# Mutating a minibinder against a WG repeat-containing protein

The target is a WG repeat-containing protein from Flavobacteriales, possibly a single domain of it: MKNMLILVLLFTCSWLSGQENTALLLQKTNASELQFDTTNEDAVFIAKNKLTNKWGMYQGYANHDIKELIPPAYDSIDFFGYNAKLTGVWLDGKVGLYTSPWTYGSKKAKQTVECLYDGYKIFQVEKTVNDGLSTYQSYVDYVAVKKEGLWAWIDWMTGELKTDFLYNLDKEQMPYPEFEQEN

The starting minibinder is: MRLALRIQNKEGLIFYVYLMPSGRRVKIFYGDRYVYVDLKTMEFSKNDLSEEDRAQLRRIIRHEFGR

In silico complex, binder last:
């Protein structure tokens, strides 16, 4: 009897503390709802602004400062997930791309591709690197964007299209194009 | 987590470097062990690697992620 009461009290206290943390995050982001990136160890979440109903992405714990990674301007936001370098942001049925603040010398997240495309895909390619001291393998991302049923390669750092919209990546298994500039 | 680098040392030990979802650190597998490296501080979560291996790993990781 006493052990059951103690377990119930500990469980309910933990549950109440979790709700208080969520409420504080909602208050700090002026949001009506939020969604945590369950694959992220560093407290990344998206939150829906209660005045505009648009999603932004944030990082932080309820009892710390909250950093805005992506402003609350989008209908939906993909988490960075396994690809910590970039993610998709959606507005009016179109996708654009954001870069993360943790790679490529950037100190903050940056939209490098406007919301103009019907979809995007990330391909990982192995490249051998020799830096004068070591030879090792690096895994490089190539990004394709879709428009009206066809795909083009895009430089996700600059937003510049590398090709016209010529590829049917939805039906092909290995559409890795050879670029002349060596990726 | 996403595989980002494959690095071999002089003794033939292979390091598999994975970028963690937040992009704030990497997880490095070697043999049956692993370590985390914080990308801002370059600190290793534990110290069972030689200084030579840590120096090689830091240099490559800085070159690939920390510019």

All structures and binding effects described here are computed predictions, not measurements.

## 1. R2Y and R24K

Both mutations alter binder loops. Arg2 forms a salt bridge with target Asp141 and touches Tyr82, Asn83, Gln124 and the like-charged Lys85, while Arg24 rests on target Asp42.

Versus the starting design, the mutant is predicted to bind equally well, and it is set aside. Tyr2 lies along target residues 82 to 85, with a backbone hydrogen bond to Tyr82, and Lys24 finds no lasting partner. The new contacts may offset the lost ones.

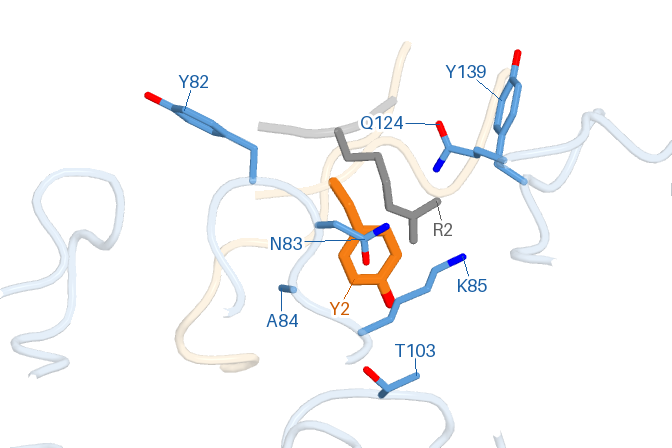
R2Y near target Tyr82, Asn83 and Lys85, with the old side chain in gray, the new in orange and target residues in blue. In every panel, a dashed line is a polar contact in that particular model; some don't hold up in repeat predictions, and the text doesn't count them.

## 2. M1Y and I60W

The binder's terminal Met1 grazes target Tyr82, and its helical Ile60 sits against target Tyr136.

Predicted binding drops steeply, and no reliable complex emerges. Tryptophan may be too bulky for the space beside Tyr136, though M1Y could contribute.

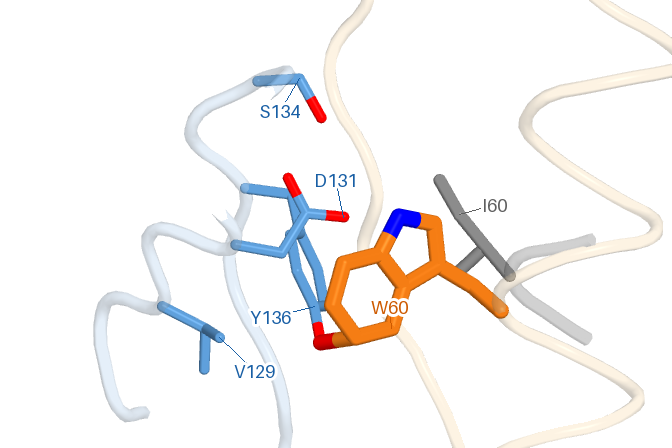
I60W near target Val129, Ser134 and Tyr136.

## 3. A4R and I7Q

In the binder's first strand, Ala4 pairs backbone to backbone with target Tyr139, and Ile7 leans on target Tyr136.

The predicted effect on binding is unfavorable, and the binder's placement becomes uncertain. Arginine may crowd the paired strands, or polar glutamine may cover the aromatic ring less well than isoleucine.

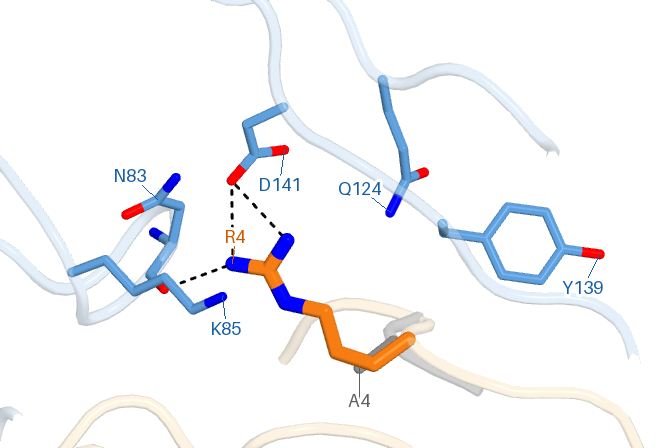
A4R near target Lys85, Tyr139 and Asp141.

## 4. P21R and F29Y

Pro21, in a binder loop, touches target Thr39. Phe29, in the third strand, has no consistent target contact.

Against the starting design, this mutant is expected to bind about as well, and it is not kept. Arg21 forms a salt bridge with target Asp37 and hydrogen bonds to Thr39 and the Gly81 backbone, while Tyr29 stays unengaged. Exposed polar contacts compete with water, which may explain the lack of gain.

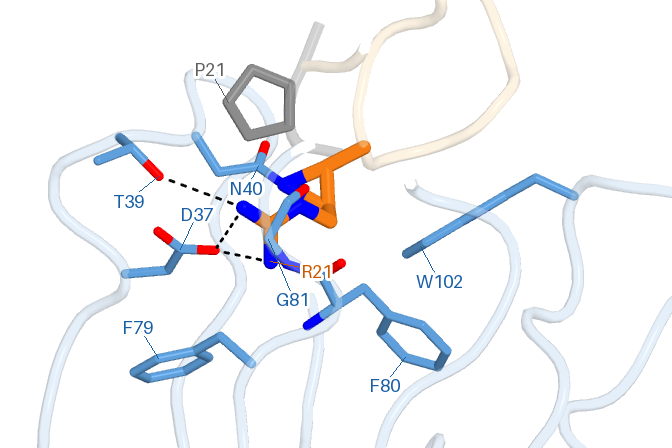
P21R near target Asp37, Thr39 and Gly81.

## 5. S22K and F65L

The binder's loop residue Ser22 hydrogen-bonds to target Asp42, and its helical Phe65 brushes target Tyr104.

Modelled binding stays level, so neither mutation is retained. Lys22 lies against target Asp42 and Trp102 without the hydrogen bond, Leu65 has no stable contact, and binder His63 loses its bond to target Tyr136. Gains and losses may cancel.

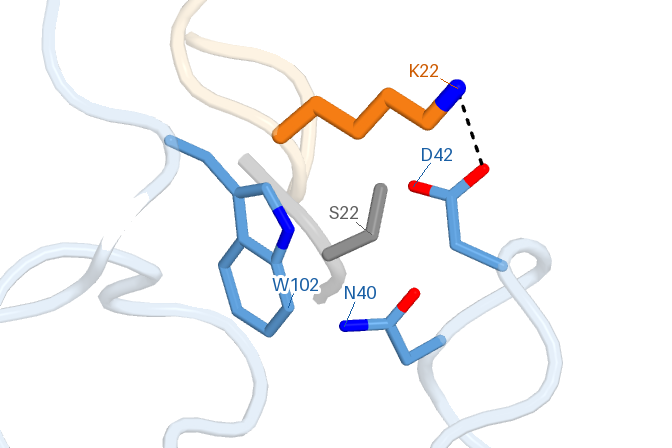
S22K near target Asp42 and Trp102.

## 6. R24K and I60F

These mutations replace the binder's Arg24, next to target Asp42, and Ile60, next to target Tyr136.

The computed effect on binding is strongly unfavorable, with no dependable docking. Since R24K was tolerated in mutant 1, suspicion falls on Phe60. Both aromatic replacements at this position accompany large losses, suggesting limited room.

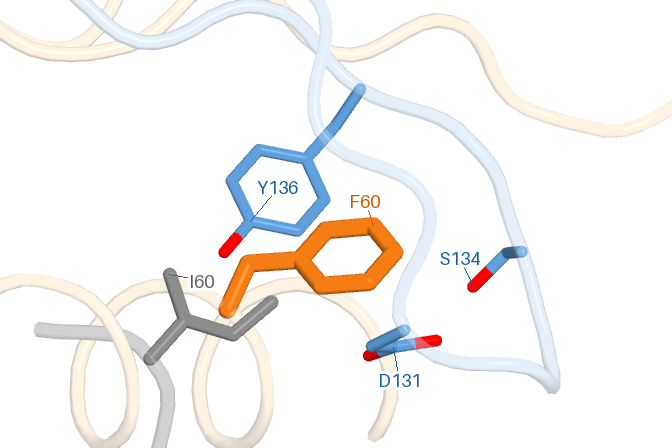
I60F near target Asp131, Ser134 and Tyr136.

## 7. S22H and F65L

Again the binder's Ser22, bonded to target Asp42, changes alongside Phe65, at the edge of target Tyr104.

Versus the starting design, the mutant is predicted to bind better, and it becomes the best design so far. His22 nestles against target Asp42, Val44 and Trp102. As in mutant 5, Leu65 is unengaged and the His63 bond disappears. The two mutants differ only at position 22, so histidine outperforms lysine here, perhaps because its flat ring suits the nonpolar valine and tryptophan.

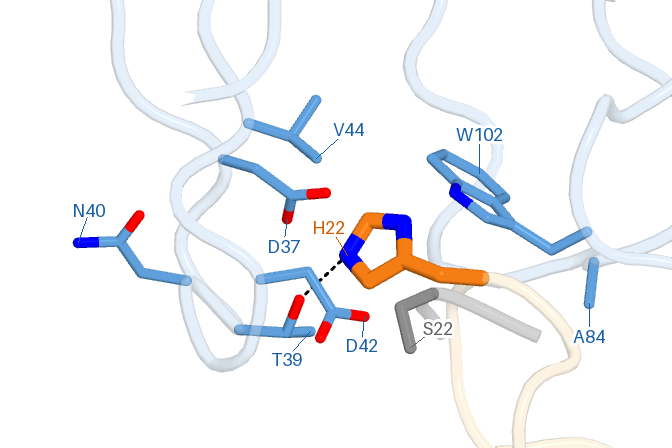
S22H near target Asp42, Val44 and Trp102.

## 8. R2E and Y36F

The binder's Arg2 now touches target Asn83 and keeps its salt bridge with Asp141. Tyr36, in the fourth strand, has no regular target partner.

Predicted binding moves downward from the best design so far. Glu2 gains a salt bridge with target Lys85 but brings negative charge close to Asp141, a plausible penalty. Phe36 remains out of contact.

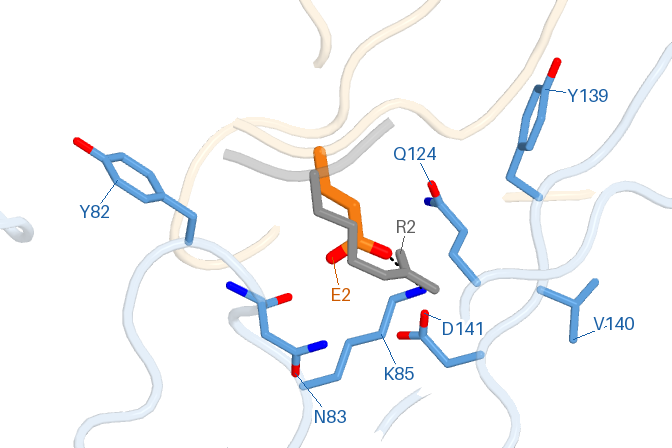
R2E near target Lys85 and Asp141.

## 9. R2E and H22S

This mutant changes the binder's Arg2, paired with target Asp141, and His22, which contacts target Asp42, Val44 and Trp102.

The expected effect on binding is unfavorable. Glu2 hydrogen-bonds to target Asn83 and Gln124 but again approaches Asp141, while Ser22 regains its Asp42 bond and leaves Val44 and Trp102. Charge repulsion would fit both Glu2 mutants, although H22S may share the cost.

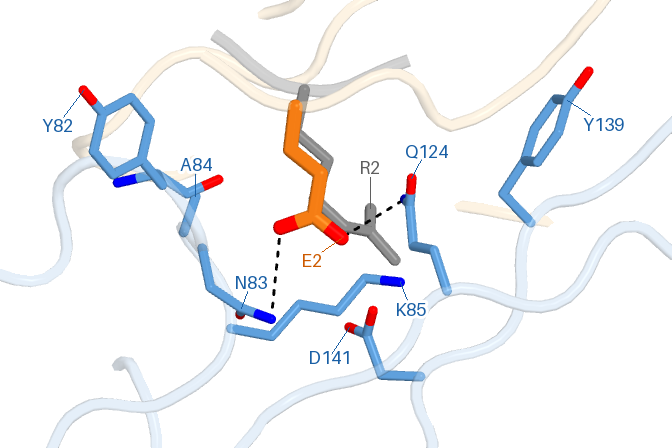
R2E near target Asn83, Gln124 and Asp141.

## 10. L5F and Q56Y

Leu5, in the binder's first strand, fits against target Tyr136 and Ser138. Gln56, in the helix, hydrogen-bonds to target Ser134.

Versus the best design so far, the mutant is predicted to bind far worse, and it has no well-defined position on the target. Either new ring could crowd this stretch of the interface.

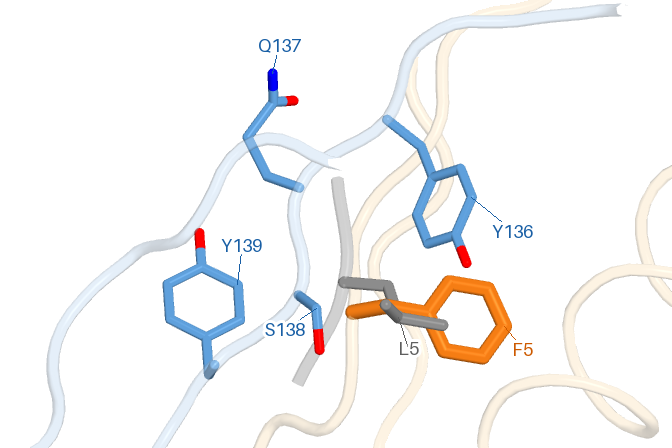
L5F near target Tyr136 and Ser138.

## 11. Q56L and H63K

Both sites lie in the binder's helix, where Gln56 bonds to target Ser134 and His63 only skims target Tyr136.

Computed binding holds steady, and the mutant is not adopted. Leu56 cannot make the side-chain hydrogen bond, but Lys63 forms a salt bridge with target Asp131, which may compensate.

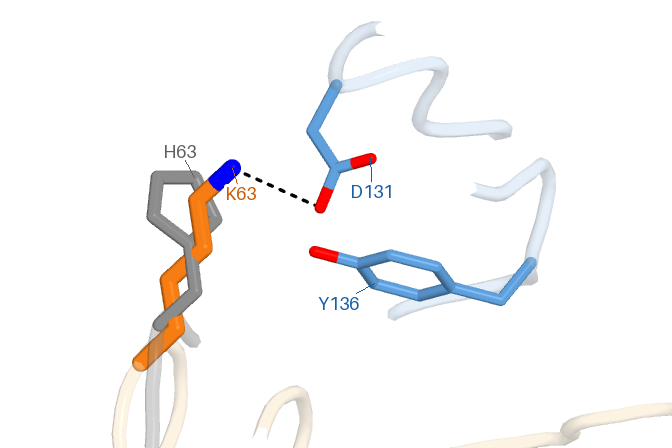
H63K near target Asp131 and Tyr136.

## 12. R6M and I7M

In the binder's first strand, Arg6 hydrogen-bonds to target Gln137 through both backbone and side chain. Ile7 contacts target Tyr136.

The predicted effect on binding is very unfavorable. Met6 keeps the backbone pairing but loses the side-chain bond, and Met7 still reaches Tyr136. These modest differences do not fully explain the drop. Losing isoleucine, whose branched shape favors strands, may matter.

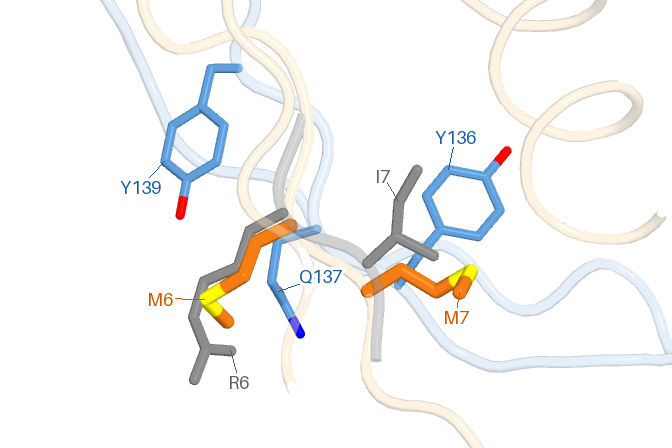
R6M and I7M near target Tyr136 and Gln137.

## 13. L5S and E64W

The binder's Leu5 touches target Tyr136 and Ser138, and its helical Glu64 hydrogen-bonds to both.

Compared with the best design so far, the mutant is expected to bind much worse, and no convincing complex forms. Serine gives up nonpolar surface, while tryptophan replaces a hydrogen-bond acceptor with a large ring. Either could disrupt this shared site.

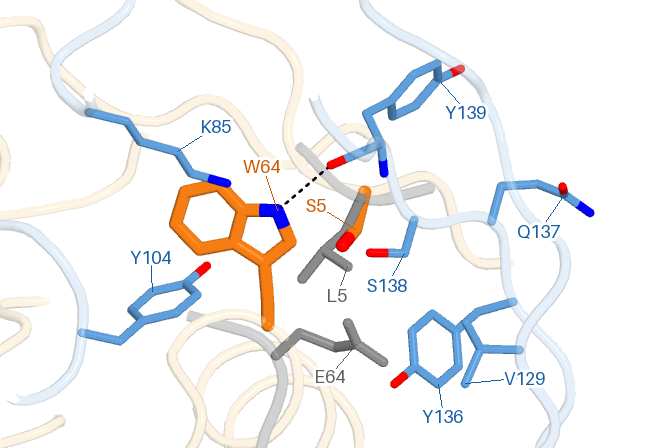
L5S and E64W near target Tyr136 and Ser138.

## 14. L65F and R67V

Near the binder's C-terminus, Leu65 has no persistent target contact, and Arg67 lightly touches target Tyr104 and Gly105.

Predicted binding is essentially unchanged, so the best design so far stands. Phe65 makes a backbone hydrogen bond with target Tyr104, and Val67 drifts out of contact. This end seems to contribute little in the current arrangement.

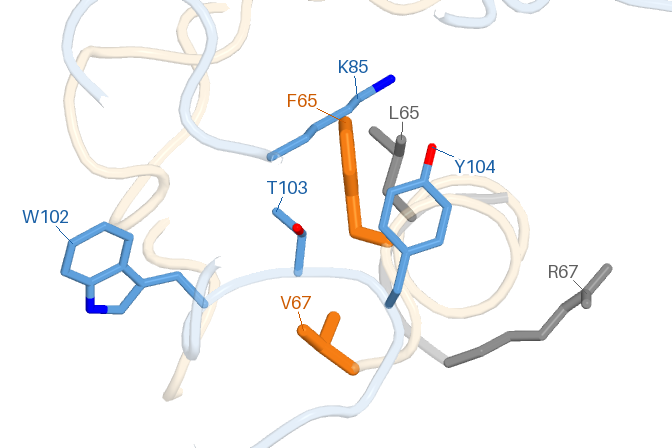
L65F and R67V near target Trp102 and Tyr104.

## 15. L3P and H22S

Leu3, just before the binder's first strand, touches target Tyr139 and bonds to Gln124 through its backbone. Binder His22 rests against target Asp42, Val44 and Trp102.

The computed effect on binding is strongly favorable, making this the best design so far. The binder shifts on the target. Pro3 keeps the Tyr139 contact but loses the Gln124 bond, and Ser22 bonds to Asp42 through backbone and side chain while touching target Gln59. Binder Met1 settles on target Tyr82, and Arg2 trades its salt bridge for contact with Tyr139 and a bond to the Gln124 backbone.

Proline restricts the backbone and may preorganize the start of the strand. Serine merely restores the starting residue, which points toward Pro3, but the two could act together.

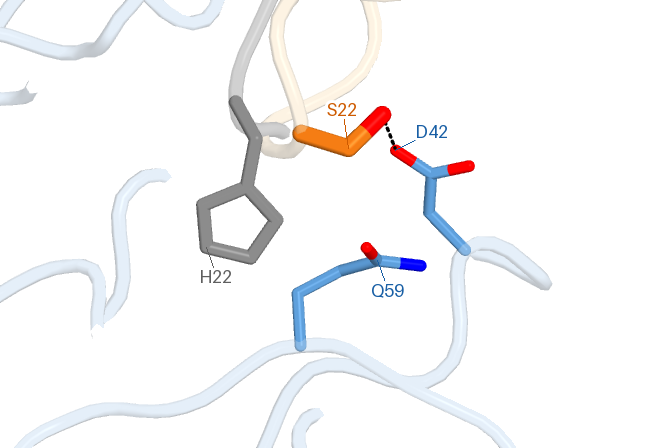
H22S near target Asp42 and Gln59, with the earlier binder superimposed on the new pose.

## 16. N9S and Q56L

Asn9, in the binder's first strand, makes no sustained target contact. Helical Gln56 still bonds to target Ser134.

Versus the best design so far, the mutant is predicted to bind worse. Ser9 remains unengaged, Leu56 hardly reaches Ser134, and binder Arg67 leaves target Trp102. Unlike in mutant 11, no new salt bridge offsets the lost hydrogen bond, a possible reason for the decline, though N9S may contribute.

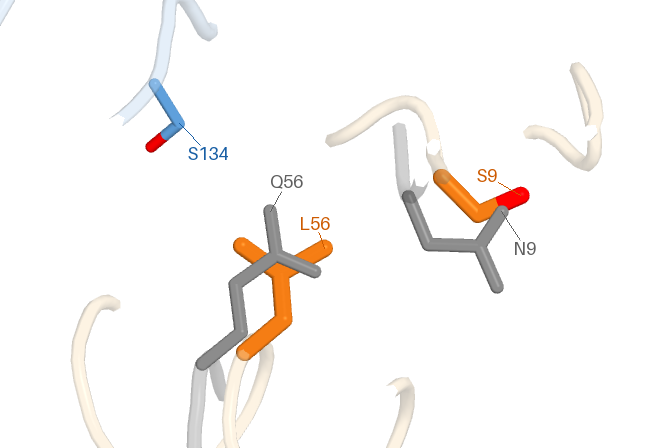
Q56L and N9S, with target Ser134.

## 17. A4E and L19M

The binder's Ala4 pairs with target Tyr139. Leu19, in the second strand, shares a backbone hydrogen bond with target Ala84 and fits against Ala84 and Trp102.

Modelled binding falls sharply. Glu4 keeps its pairing and adds a salt bridge with target Lys85, but Met19 loses leucine's contacts and only grazes Tyr82 and Asn83. Binder Tyr18 also leaves target Tyr82, and Met20 and Pro21 leave Asp42. Loosening of this segment is a likely cause, although neither mutation is tested alone.

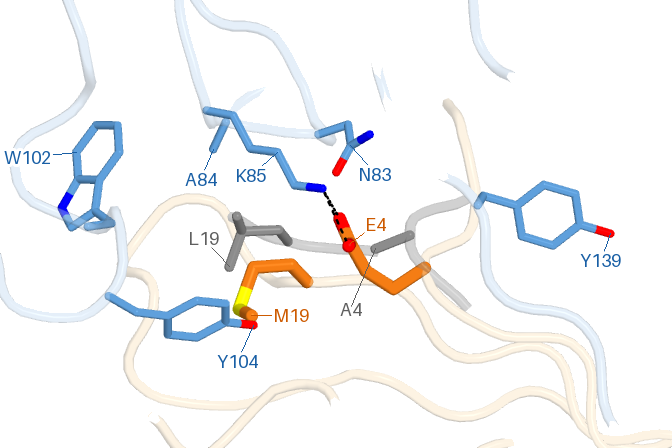
A4E and L19M near target Ala84, Lys85, Trp102 and Tyr139.

## 18. P21I and L39A

The binder's loop residue Pro21 now sits among target Asn40, Asp42, Val44, Phe80 and Ala84. Leu39, in another loop, just reaches target Trp102.

The predicted effect on binding is unfavorable. Ile21 keeps proline's neighbors and adds a backbone bond to Asp42, while Ala39 contacts Trp102. Binder Ser22 loses target Gln59, and Arg25 loses its bond to the Glu41 backbone. With gains as well as losses, the contacts give no clear explanation.

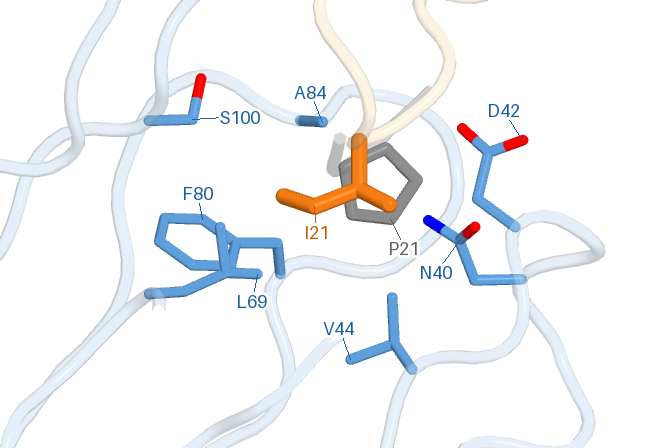
P21I near target Asp42, Val44, Phe80 and Ala84.

## What the target wants from a binder

Mutant 15 is the best design overall. It carries L3P and F65L and is predicted to bind far better than the start: MRPALRIQNKEGLIFYVYLMPSGRRVKIFYGDRYVYVDLKTMEFSKNDLSEEDRAQLRRIIRHELGR

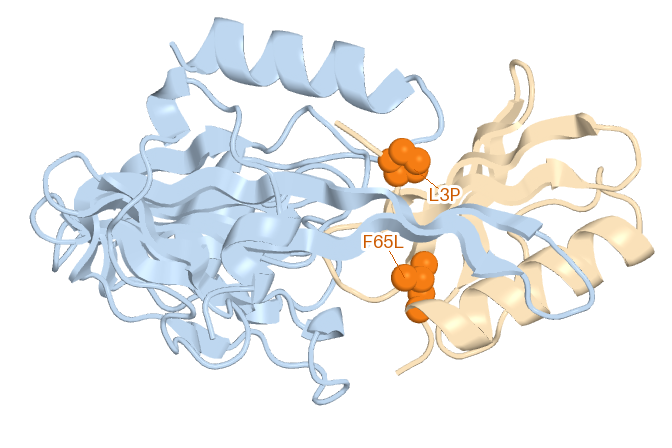
The final complex, with the target in pale blue, the binder in pale orange and side chains that differ from the start as orange spheres.

The predictions favor a binder strand paired with target Gln137 and Tyr139, preceded by Pro3 and carrying small Ala4, aliphatic Leu5 and Ile7, and hydrogen-bonding Arg6. From the helix, they favor compact, nonpolar Ile60 against target Tyr136, with polar partners nearby: Glu64 for Tyr136 and Ser138, Gln56 for Ser134, and Arg59 for Asp131.

At a second patch, the favored design places Leu19 against target Ala84 and Trp102, Pro21 against Val44 and Phe80, and Ser22 at Asp42. Binder Arg25 and Lys27 complement the acidic target Asp42 and Glu41, while Leu65 and Arg67 rest on Trp102.

The predictions argue against negative charge at binder position 2, aromatic bulk at 60, and disturbing residues 4 to 7 or 19. Extra salt bridges do not reliably help. Because every mutant pairs two changes, these preferences for individual positions remain inferences.